Client: Which surface of the target, a DUF192 domain-containing protein from Pseudidiomarina, does this minibinder cover?

Consultant: A short helix, nearby strands and adjoining loops, with exposed hydrophobic side chains and some arginines. All structures and binding effects here are computed predictions, not measurements.

Client: Here is the target: MKQGRFILRKSGRCIWREVKVMEYFPQRLVGMLYLRVASPQRAFWFPRCNAIHTWGMRFAIDVIGLDKQLRIATVVRNVQPAQVVRLAGVDSIIECEAGCPLPLETWIGDHLEFANKELCYE

And the starting binder: GPEYESEAAGREDLDYFREQYEEVRAHYEEVRRTGAASPAILRIYEEELRALERLLSIPPGRVTRRDLRRLFERLVELAIRIEAQ

A model of the two together, with the target as the first chain:
Amino acid sequence: MKQGRFILRKSGRCIWREVKVMEYFPQRLVGMLYLRVASPQRAFWFPRCNAIHTWGMRFAIDVIGLDKQLRIATVVRNVQPAQVVRLAGVDSIIECEAGCPLPLETWIGDHLEFANKELCYE
Amino acid sequence: GPEYESEAAGREDLDYFREQYEEVRAHYEEVRRTGAASPAILRIYEEELRALERLLSIPPGRVTRRDLRRLFERLVELAIRIEAQ
């Protein structure tokens, strides 16, 4: 499973240090379902995806929609379990545990960059 | 649990799970065509896709949260079975 971090291009700030990429079935479906331990540096990225579900989730999540250029297009906070959320005009979605302290809404329109984790730099 | 607020809201969530089914079916067809999956894995897909097809045969205008829970649980069961291989 691909892993890396997201960086805010304009500042170089690392937004999420531990990003797991949910690229294909079954990872896309089960994503955060079994996550028991929260971390503000952990997020899940769903490429080529404009809708998500929270069925089976045990906690609420914050959802960030990105366009094809990885600009933050929308932020939806505190999505409860057992919901389906569709995000118009997005190409991919980032999920993290609800209560993300970052001022994500102030970055709408800004570019993120994804940096792959290198095997020789754990 | 509470029912959907409207017929349209329930239908929208059903459409989401139908889309998930369609994506899984497409993935199954790809791995079957390319030989990327073992016979055991192909059988799991075939069994679970048939089950999902039956559950998706919900009459128009009558979607309950129980219907969606059944669909969700079947999708999760498929994912768990595939990962166990």
């Amino acid at each position: 499973m691909k892993q890396g971090r997201f960086i805010l291009r304009k500042s170089g700030r690392c937004i999420w240090r531990e990003v797991k990429v949910m690229e294909y079935f079954p990872q896309r479906l089960v994503g955060m379902l079994y996550l028991r331990v929260a971390s503000p540096q952990r997020a899940f990225w769903f490429p080529r995806c404009n809708a998500i579900h929270t069925w089976g989730m045990r906690f609420a999540i914050d959802v960030i929609g990105l366009d094809k250029q990885l600009r933050i297009a929308t932020v939806v906070r505190n999505v409860q379990p057992a919901q389906v959320v569709r995000l118009a005009g997005v190409d991919s979605i980032i999920e993290c545990e609800a209560g993300c302290p970052l001022p994500l809404e102030t970055w709408i329109g800004d570019h993120l960059e994804f940096a792959n984790k290198e095997l020789c730099y754990e | 649990g509470p029912e959907y607020e409207s017929e349209a809201a329930g239908r929208e969530d059903l459409d989401y799970f139908r889309e998930q089914y369609e994506e899984v079916r497409a993935h199954y067809e790809e791995v079957r065509r390319t030989g990327a999956a073992s016979p055991a894995i192909l059988r799991i897909y075939e069994e679970e896709l048939r089950a999902l097809e039956r559950l998706l045969s919900i009459p128009p205008g009558r979607v309950t949260r129980r219907d969606l829970r059944r669909l969700f649980e079947r999708l999760v069961e498929l994912a768990i079975r595939i990962e166990a291989q």

What consequence does Ile82 to Phe have for binding? This isoleucine, in binder helix 3, has no steady target contact.

Consultant: Predicted binding weakens. The new ring meets target Phe25, but binder Leu78 loses that contact, so one may simply displace the other. The starting design remains the parent, the best so far, on which mutations are made.

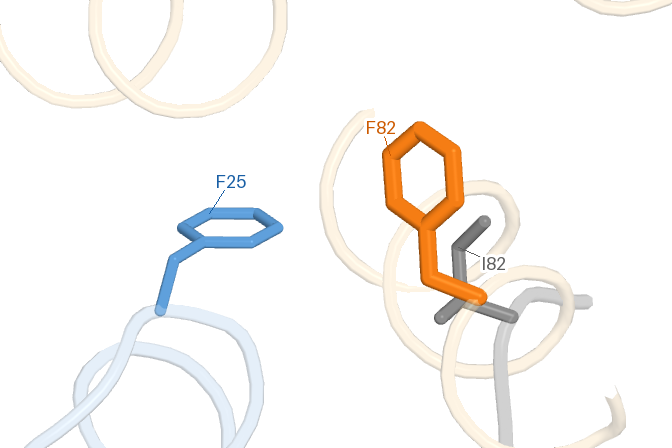
Ile82 to Phe by target Phe25, with the old side chain gray, the new orange and target residues blue. Throughout, dashed lines are the polar contacts of just the one model drawn; some don't hold up in repeat predictions, and the text doesn't count them.

Client: Tighter or looser after Asp13 to Gly? In helix 1, the aspartate rests on target Val84.

Consultant: Looser, by prediction. Glycine hardly reaches Val84, and its flexibility may destabilize the helix.

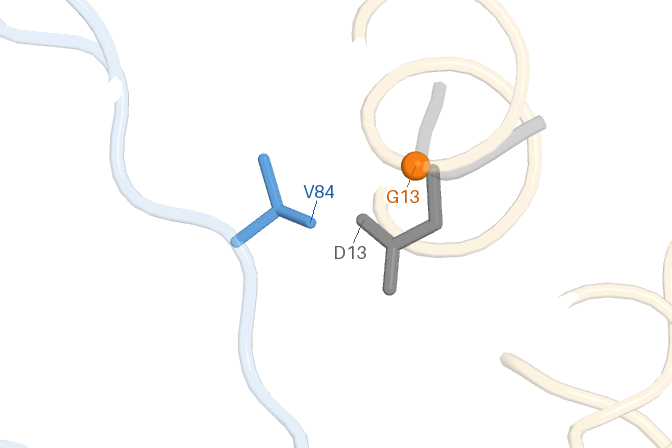
Asp13 to Gly near target Val84.

Client: What happens to affinity with Val24 to Ala? This helix 1 valine lies against target Phe25.

Consultant: Predicted affinity rises, making this the parent. Alanine keeps the contact, and binder Ala79 and Ile82 gain target Pro26, though binder Phe72 leaves target Leu33. A smaller, helix-friendly residue probably lets the surfaces settle together.

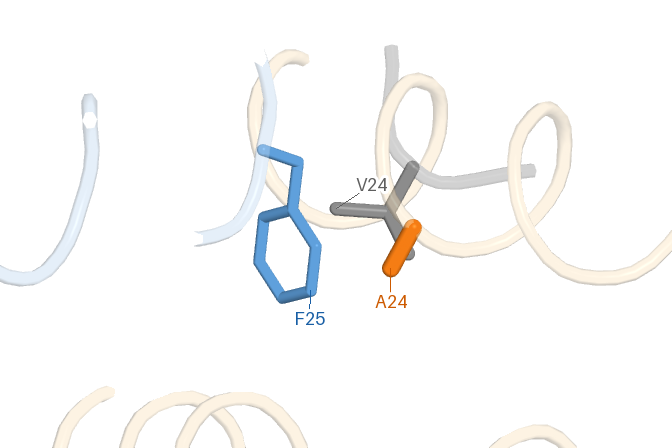
Val24 to Ala beside target Phe25.

Client: What do Glu23 to Arg and Glu48 to Gln do to affinity? The first grazes target Phe25 and Arg28; the second, in helix 2, has no steady contact.

Consultant: They reduce it sharply in the prediction, which finds no reliable binding arrangement. Repulsion from Arg28 is plausible, but the pair doesn't isolate it.

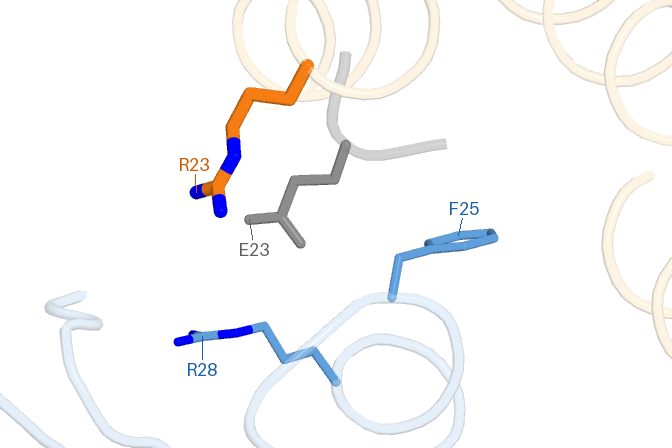
Glu23 to Arg, overlaid on the parent's pose, with target Phe25 and Arg28.

Client: Would Arg65 to Met with Leu68 to Arg make binding worse or better? Both sit in helix 3 against target Trp55, and Arg65 hydrogen-bonds to the backbone of target Ala82.

Consultant: Worse, as modelled. Both replacements still touch Trp55, but the hydrogen bond disappears. That loss, or putting a charge in leucine's place, could be responsible.

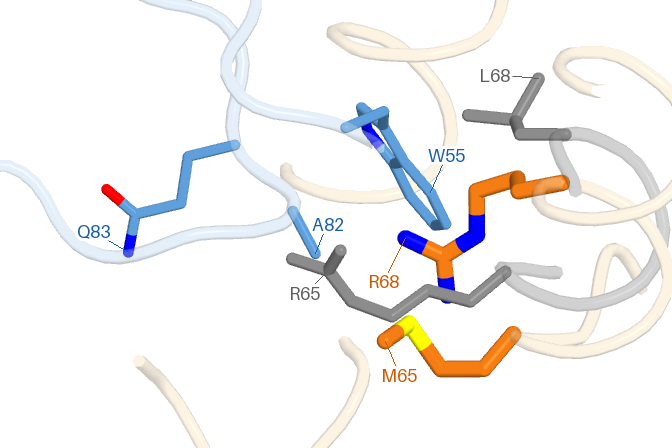
Arg65 to Met and Leu68 to Arg with target Trp55, Ala82 and Gln83.

Client: What's the outcome of Glu23 to Leu, Phe72 to Leu and Val76 to Tyr? Glu23 grazes target Phe25 and Arg28. In helix 3, Phe72 covers target His53, Trp55 and Gly56, while Val76 skims target Leu29 and Leu33.

Consultant: A large predicted reduction in binding, with no convincing placement. A lost charge or crowding by tyrosine might explain it, but the effects can't be separated.

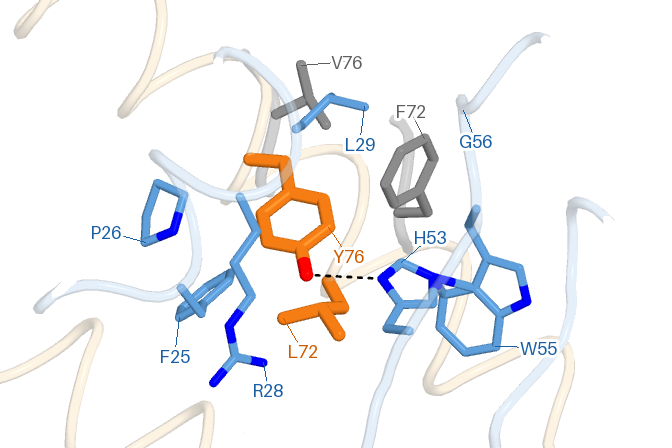
Val76 to Tyr and Phe72 to Leu with target Leu29, His53, Trp55 and neighbors.

Client: What consequence does Glu5 to Tyr have? That helix 1 residue has no steady target contact.

Consultant: Predicted binding becomes much weaker. Tyrosine finds no steady partner either, and the contacts don't explain the drop.

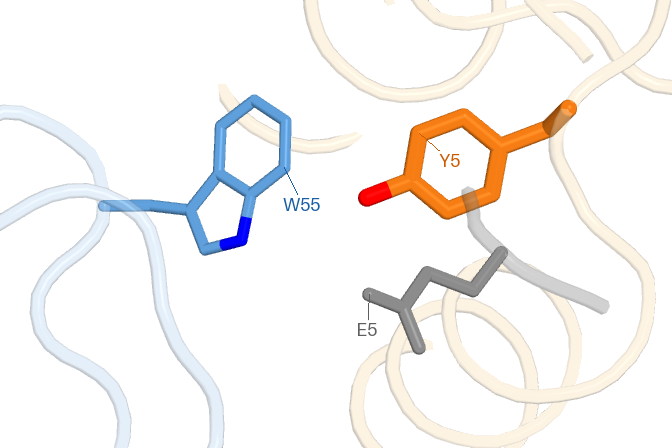
Glu5 to Tyr, with the parent overlaid on the new pose, and target Trp55.

Client: Tighter or looser after Glu23 to Tyr with Ile82 to Leu? Glu23 brushes target Phe25 and Arg28; Ile82 contacts target Phe25 and Pro26.

Consultant: Much looser, by prediction. Tyrosine lies against Phe25 and Arg28, but leucine keeps only Pro26, and binder Ala79 and Glu83 lose contacts there. Added packing may not repay the lost charge and helix 3 contacts.

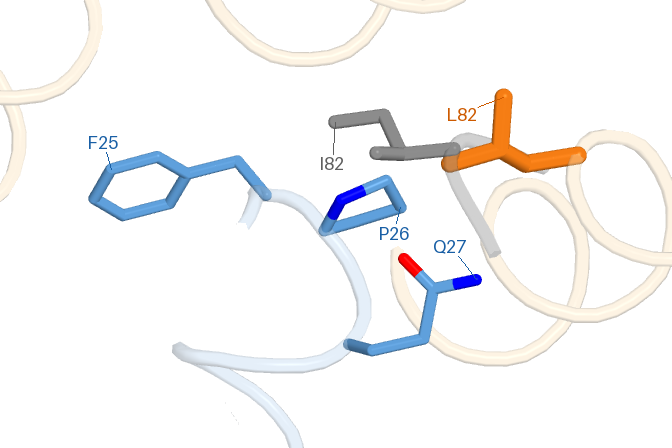
Ile82 to Leu, with the parent overlaid on the new pose, near target Phe25, Pro26 and Gln27.

Client: What happens to affinity with Ile82 to Phe on this parent, where isoleucine touches target Phe25 and Pro26?

Consultant: Predicted affinity holds about steady, so the parent stays. Phenylalanine touches the same pair, apparently offering little extra.

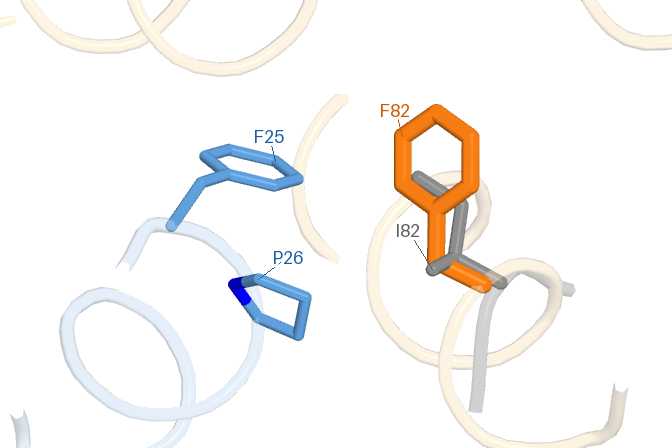
Ile82 to Phe with target Phe25 and Pro26.

Client: What do Glu19 to Asp, Leu68 to Tyr and Ala79 to Asn do? Glu19, in helix 1, salt-bridges target Arg86; Leu68 meets target Trp55; Ala79 meets target Phe25 and Pro26.

Consultant: They greatly reduce predicted affinity. Tyrosine keeps Trp55, asparagine moves to target Val30, and the shorter aspartate scarcely reaches Arg86. The broken salt bridge is one suspect among several.

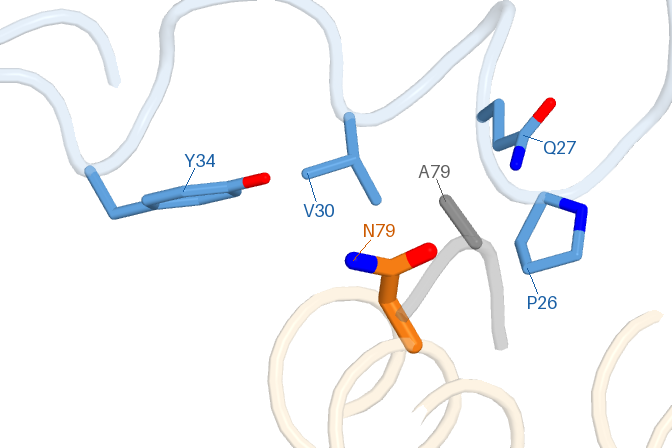
Ala79 to Asn, with the parent overlaid on the new pose, near target Pro26, Gln27, Val30 and Tyr34.

Client: Would Glu23 to Arg alone, at that light contact with target Phe25 and Arg28, be worse or better?

Consultant: Far worse for predicted binding. It puts a positive charge near Arg28. Every design replacing Glu23 has fared badly, suggesting its negative charge matters despite little direct contact.

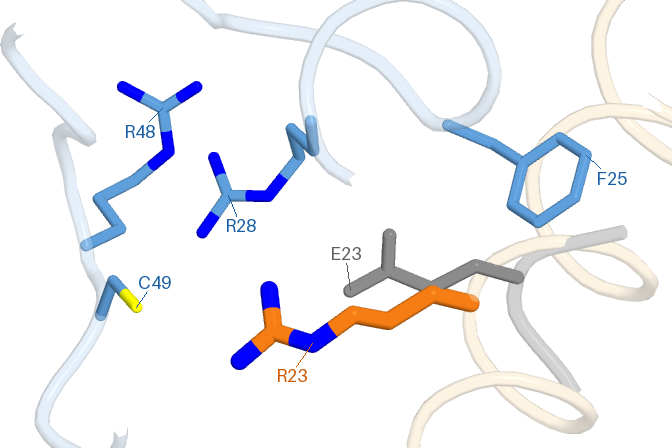
Glu23 to Arg with target Phe25, Arg28, Arg48 and Cys49.

Client: What's the outcome of Asp13 to Ile, Glu48 to Gln and Phe72 to Leu? Asp13 touches target Val84, Glu48 nothing steadily, and Phe72 target His53, Trp55 and Gly56.

Consultant: A predicted improvement in binding, and a new parent. The binder shifts: Ile13 meets target His53 and Trp55, Gln48 meets Pro26 and Leu29, and Leu72 meets Leu33 and Trp55. Shedding two charges may suit these largely nonpolar patches, though no single mutation earns the credit. Two of them appeared in earlier losing designs, so context matters.

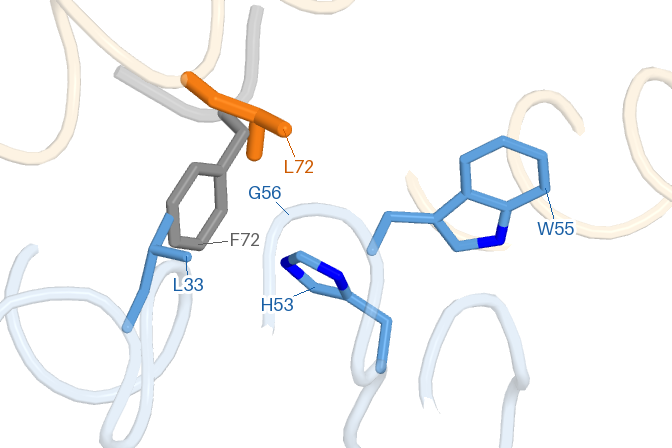
Phe72 to Leu, with the earlier parent overlaid on the new pose, near target Leu33, His53, Trp55 and Gly56.

Client: What consequence do Tyr16 to Ile and Tyr45 to Trp have? Tyr16, in helix 1, spans target Ala51, Ile52, His53 and Val84; Tyr45, in helix 2, touches target Pro26.

Consultant: Predicted binding becomes much weaker. Isoleucine retains only Val84, and tryptophan moves to target Tyr24. Losing the ring's broad coverage of the strands probably contributes.

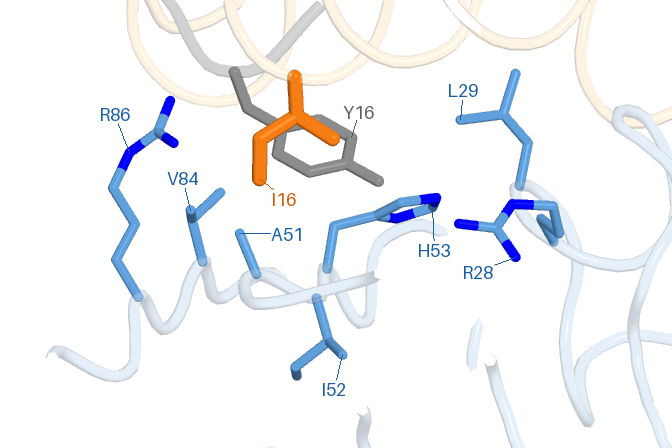
Tyr16 to Ile with target Ala51, Ile52, His53, Val84 and neighbors.

Client: Tighter or looser after Glu12 to Gln with Leu72 to Gln? Glu12, in helix 1, contacts target Val84; Leu72 contacts target Leu33 and Trp55.

Consultant: Much looser, as computed. Gln12 hardly touches Val84, and Gln72 loses Trp55. A polar amide probably suits that greasy patch poorly, though either mutation could matter.

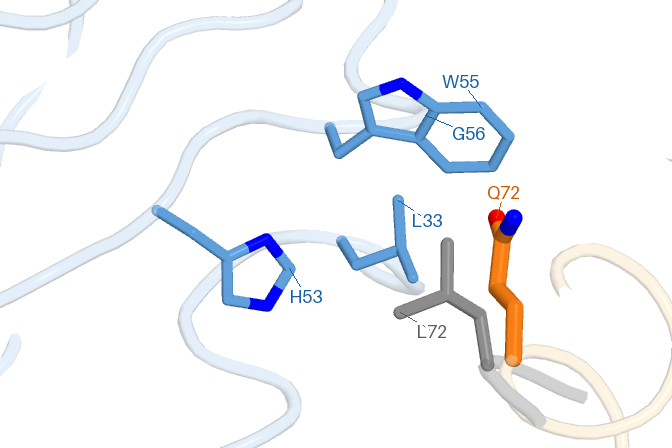
Leu72 to Gln with target Leu33, His53, Trp55 and Gly56.

Client: What happens with Phe17 to Ile, Glu19 to Leu and Leu75 to Pro? Phe17, in helix 1, touches target His53, Glu19 pairs with target Arg86, and Leu75, in helix 3, touches target Leu29.

Consultant: Predicted affinity falls steeply. The His53 contact and the salt bridge both go. Proline touches target Leu29 and Val30 but tends to disrupt helices. All three could contribute.

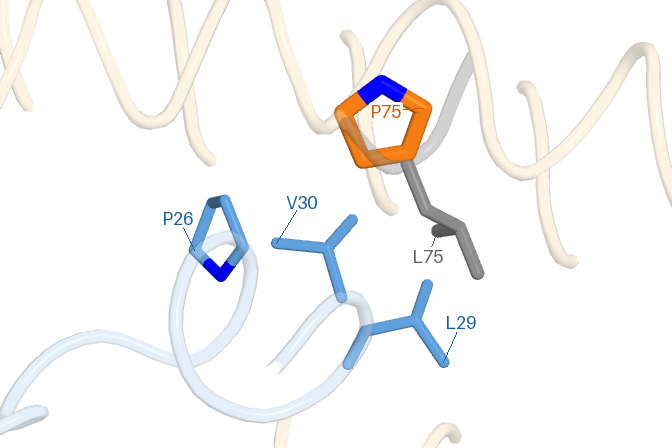
Leu75 to Pro with target Pro26, Leu29 and Val30.

Client: What do Glu12 to Gln, Tyr45 to Trp and Arg65 to Phe do? Glu12 touches target Val84, Tyr45 target Pro26, and Arg65 now nothing steadily.

Consultant: They reduce predicted affinity. Glutamine keeps Val84 and phenylalanine finds no partner. Tryptophan adds target Phe25, while binder His27 trades Phe25 for target Arg48. These contacts offer no clear explanation.

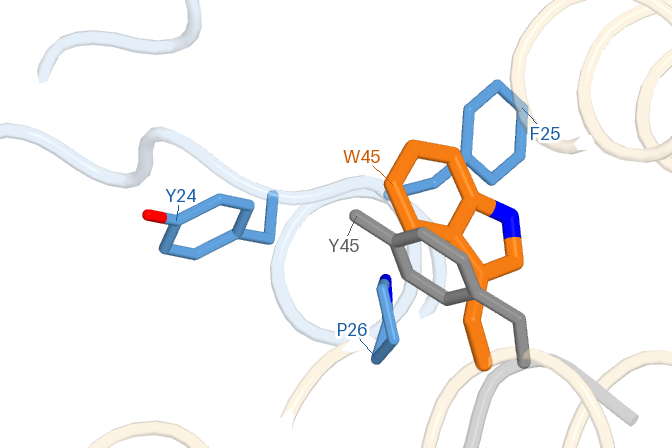
Tyr45 to Trp with target Tyr24, Phe25 and Pro26.

Client: Would Gln20 to Val be worse or better? This helix 1 glutamine hydrogen-bonds to target Arg28 and lies against target Leu29.

Consultant: Far worse for predicted binding, with no dependable pose. Valine is shorter and its side chain cannot hydrogen-bond, so glutamine's reach and polarity probably matter.

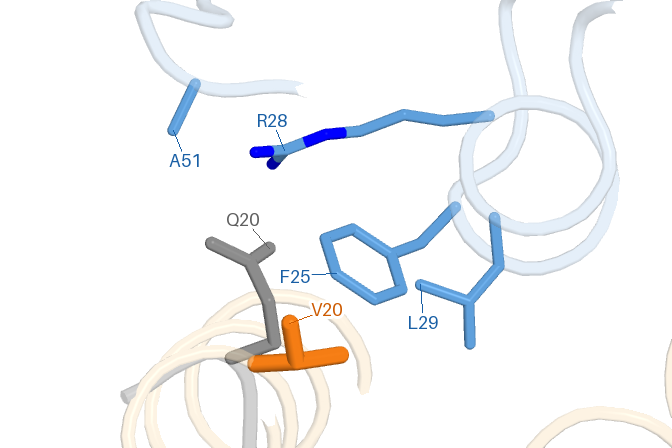
Gln20 to Val with target Phe25, Arg28, Leu29 and Ala51.

Client: What's the outcome of Leu52 to Tyr? In helix 2, the leucine just brushes target Leu29.

Consultant: A large predicted reduction in binding. Tyrosine presses on Leu29, but binder Ala9, His27 and Tyr45 lose target Trp55, Phe25 and Pro26, respectively. Its bulk may lever them away.

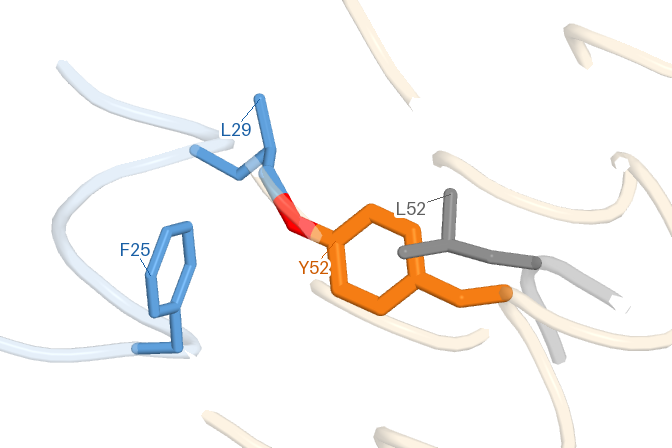
Leu52 to Tyr with target Phe25 and Leu29.

Client: What consequence do Val31 to Leu and Ile82 to Phe have? Val31, in helix 1, has no steady target contact; Ile82 now meets target Tyr24, Pro26 and Gln27.

Consultant: Predicted binding becomes stronger, and both are kept. Phenylalanine holds those contacts and adds target Met1, so the shifted pose may suit its ring. Leu31 has no steady contact but could help indirectly.

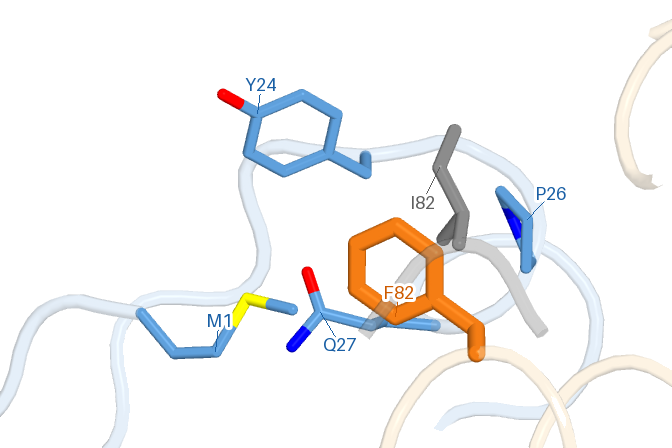
Ile82 to Phe with target Met1, Tyr24, Pro26 and Gln27.

Client: Which design is best overall?

Consultant: That one, predicted to bind far better than the start, with a confidently modelled interface. It carries Asp13 to Ile, Val24 to Ala, Val31 to Leu, Glu48 to Gln, Phe72 to Leu and Ile82 to Phe.

Its sequence is: GPEYESEAAGREILDYFREQYEEARAHYEELRRTGAASPAILRIYEEQLRALERLLSIPPGRVTRRDLRRLLERLVELAIRFEAQ

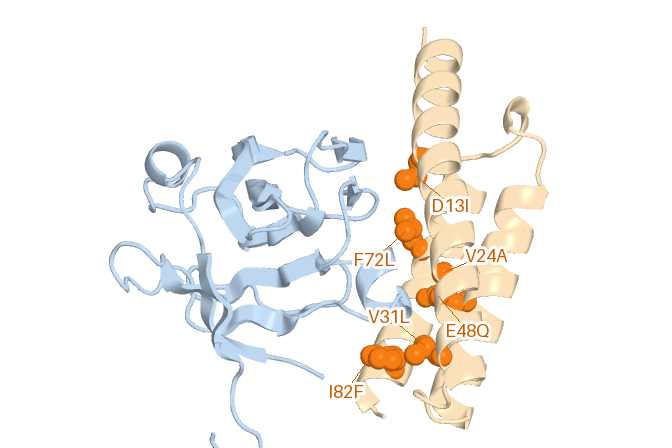
The final complex, target pale blue and binder pale orange, with changed side chains as orange spheres.

Client: So what does this target want from a binder?

Consultant: The predictions favor hydrophobic cover on two patches. Binder Ile13, Leu68 and Leu72 surround target Trp55, with Tyr16's ring across the neighboring strands. Around target Tyr24, Phe25 and Pro26, they favor a small Ala24, a neutral Gln48, Tyr45 and, in this pose, Phe82. Target arginines call for polar partners: binder Glu19 for Arg86, and Glu23 and Gln20 near Arg28.

They disfavor positive charge at binder position 23, glycine at 13, valine at 20 and tyrosine at 5 or 52. Less certainly, since mutations came together, they argue against a smaller residue at 16, a polar one at 72 and proline at 75.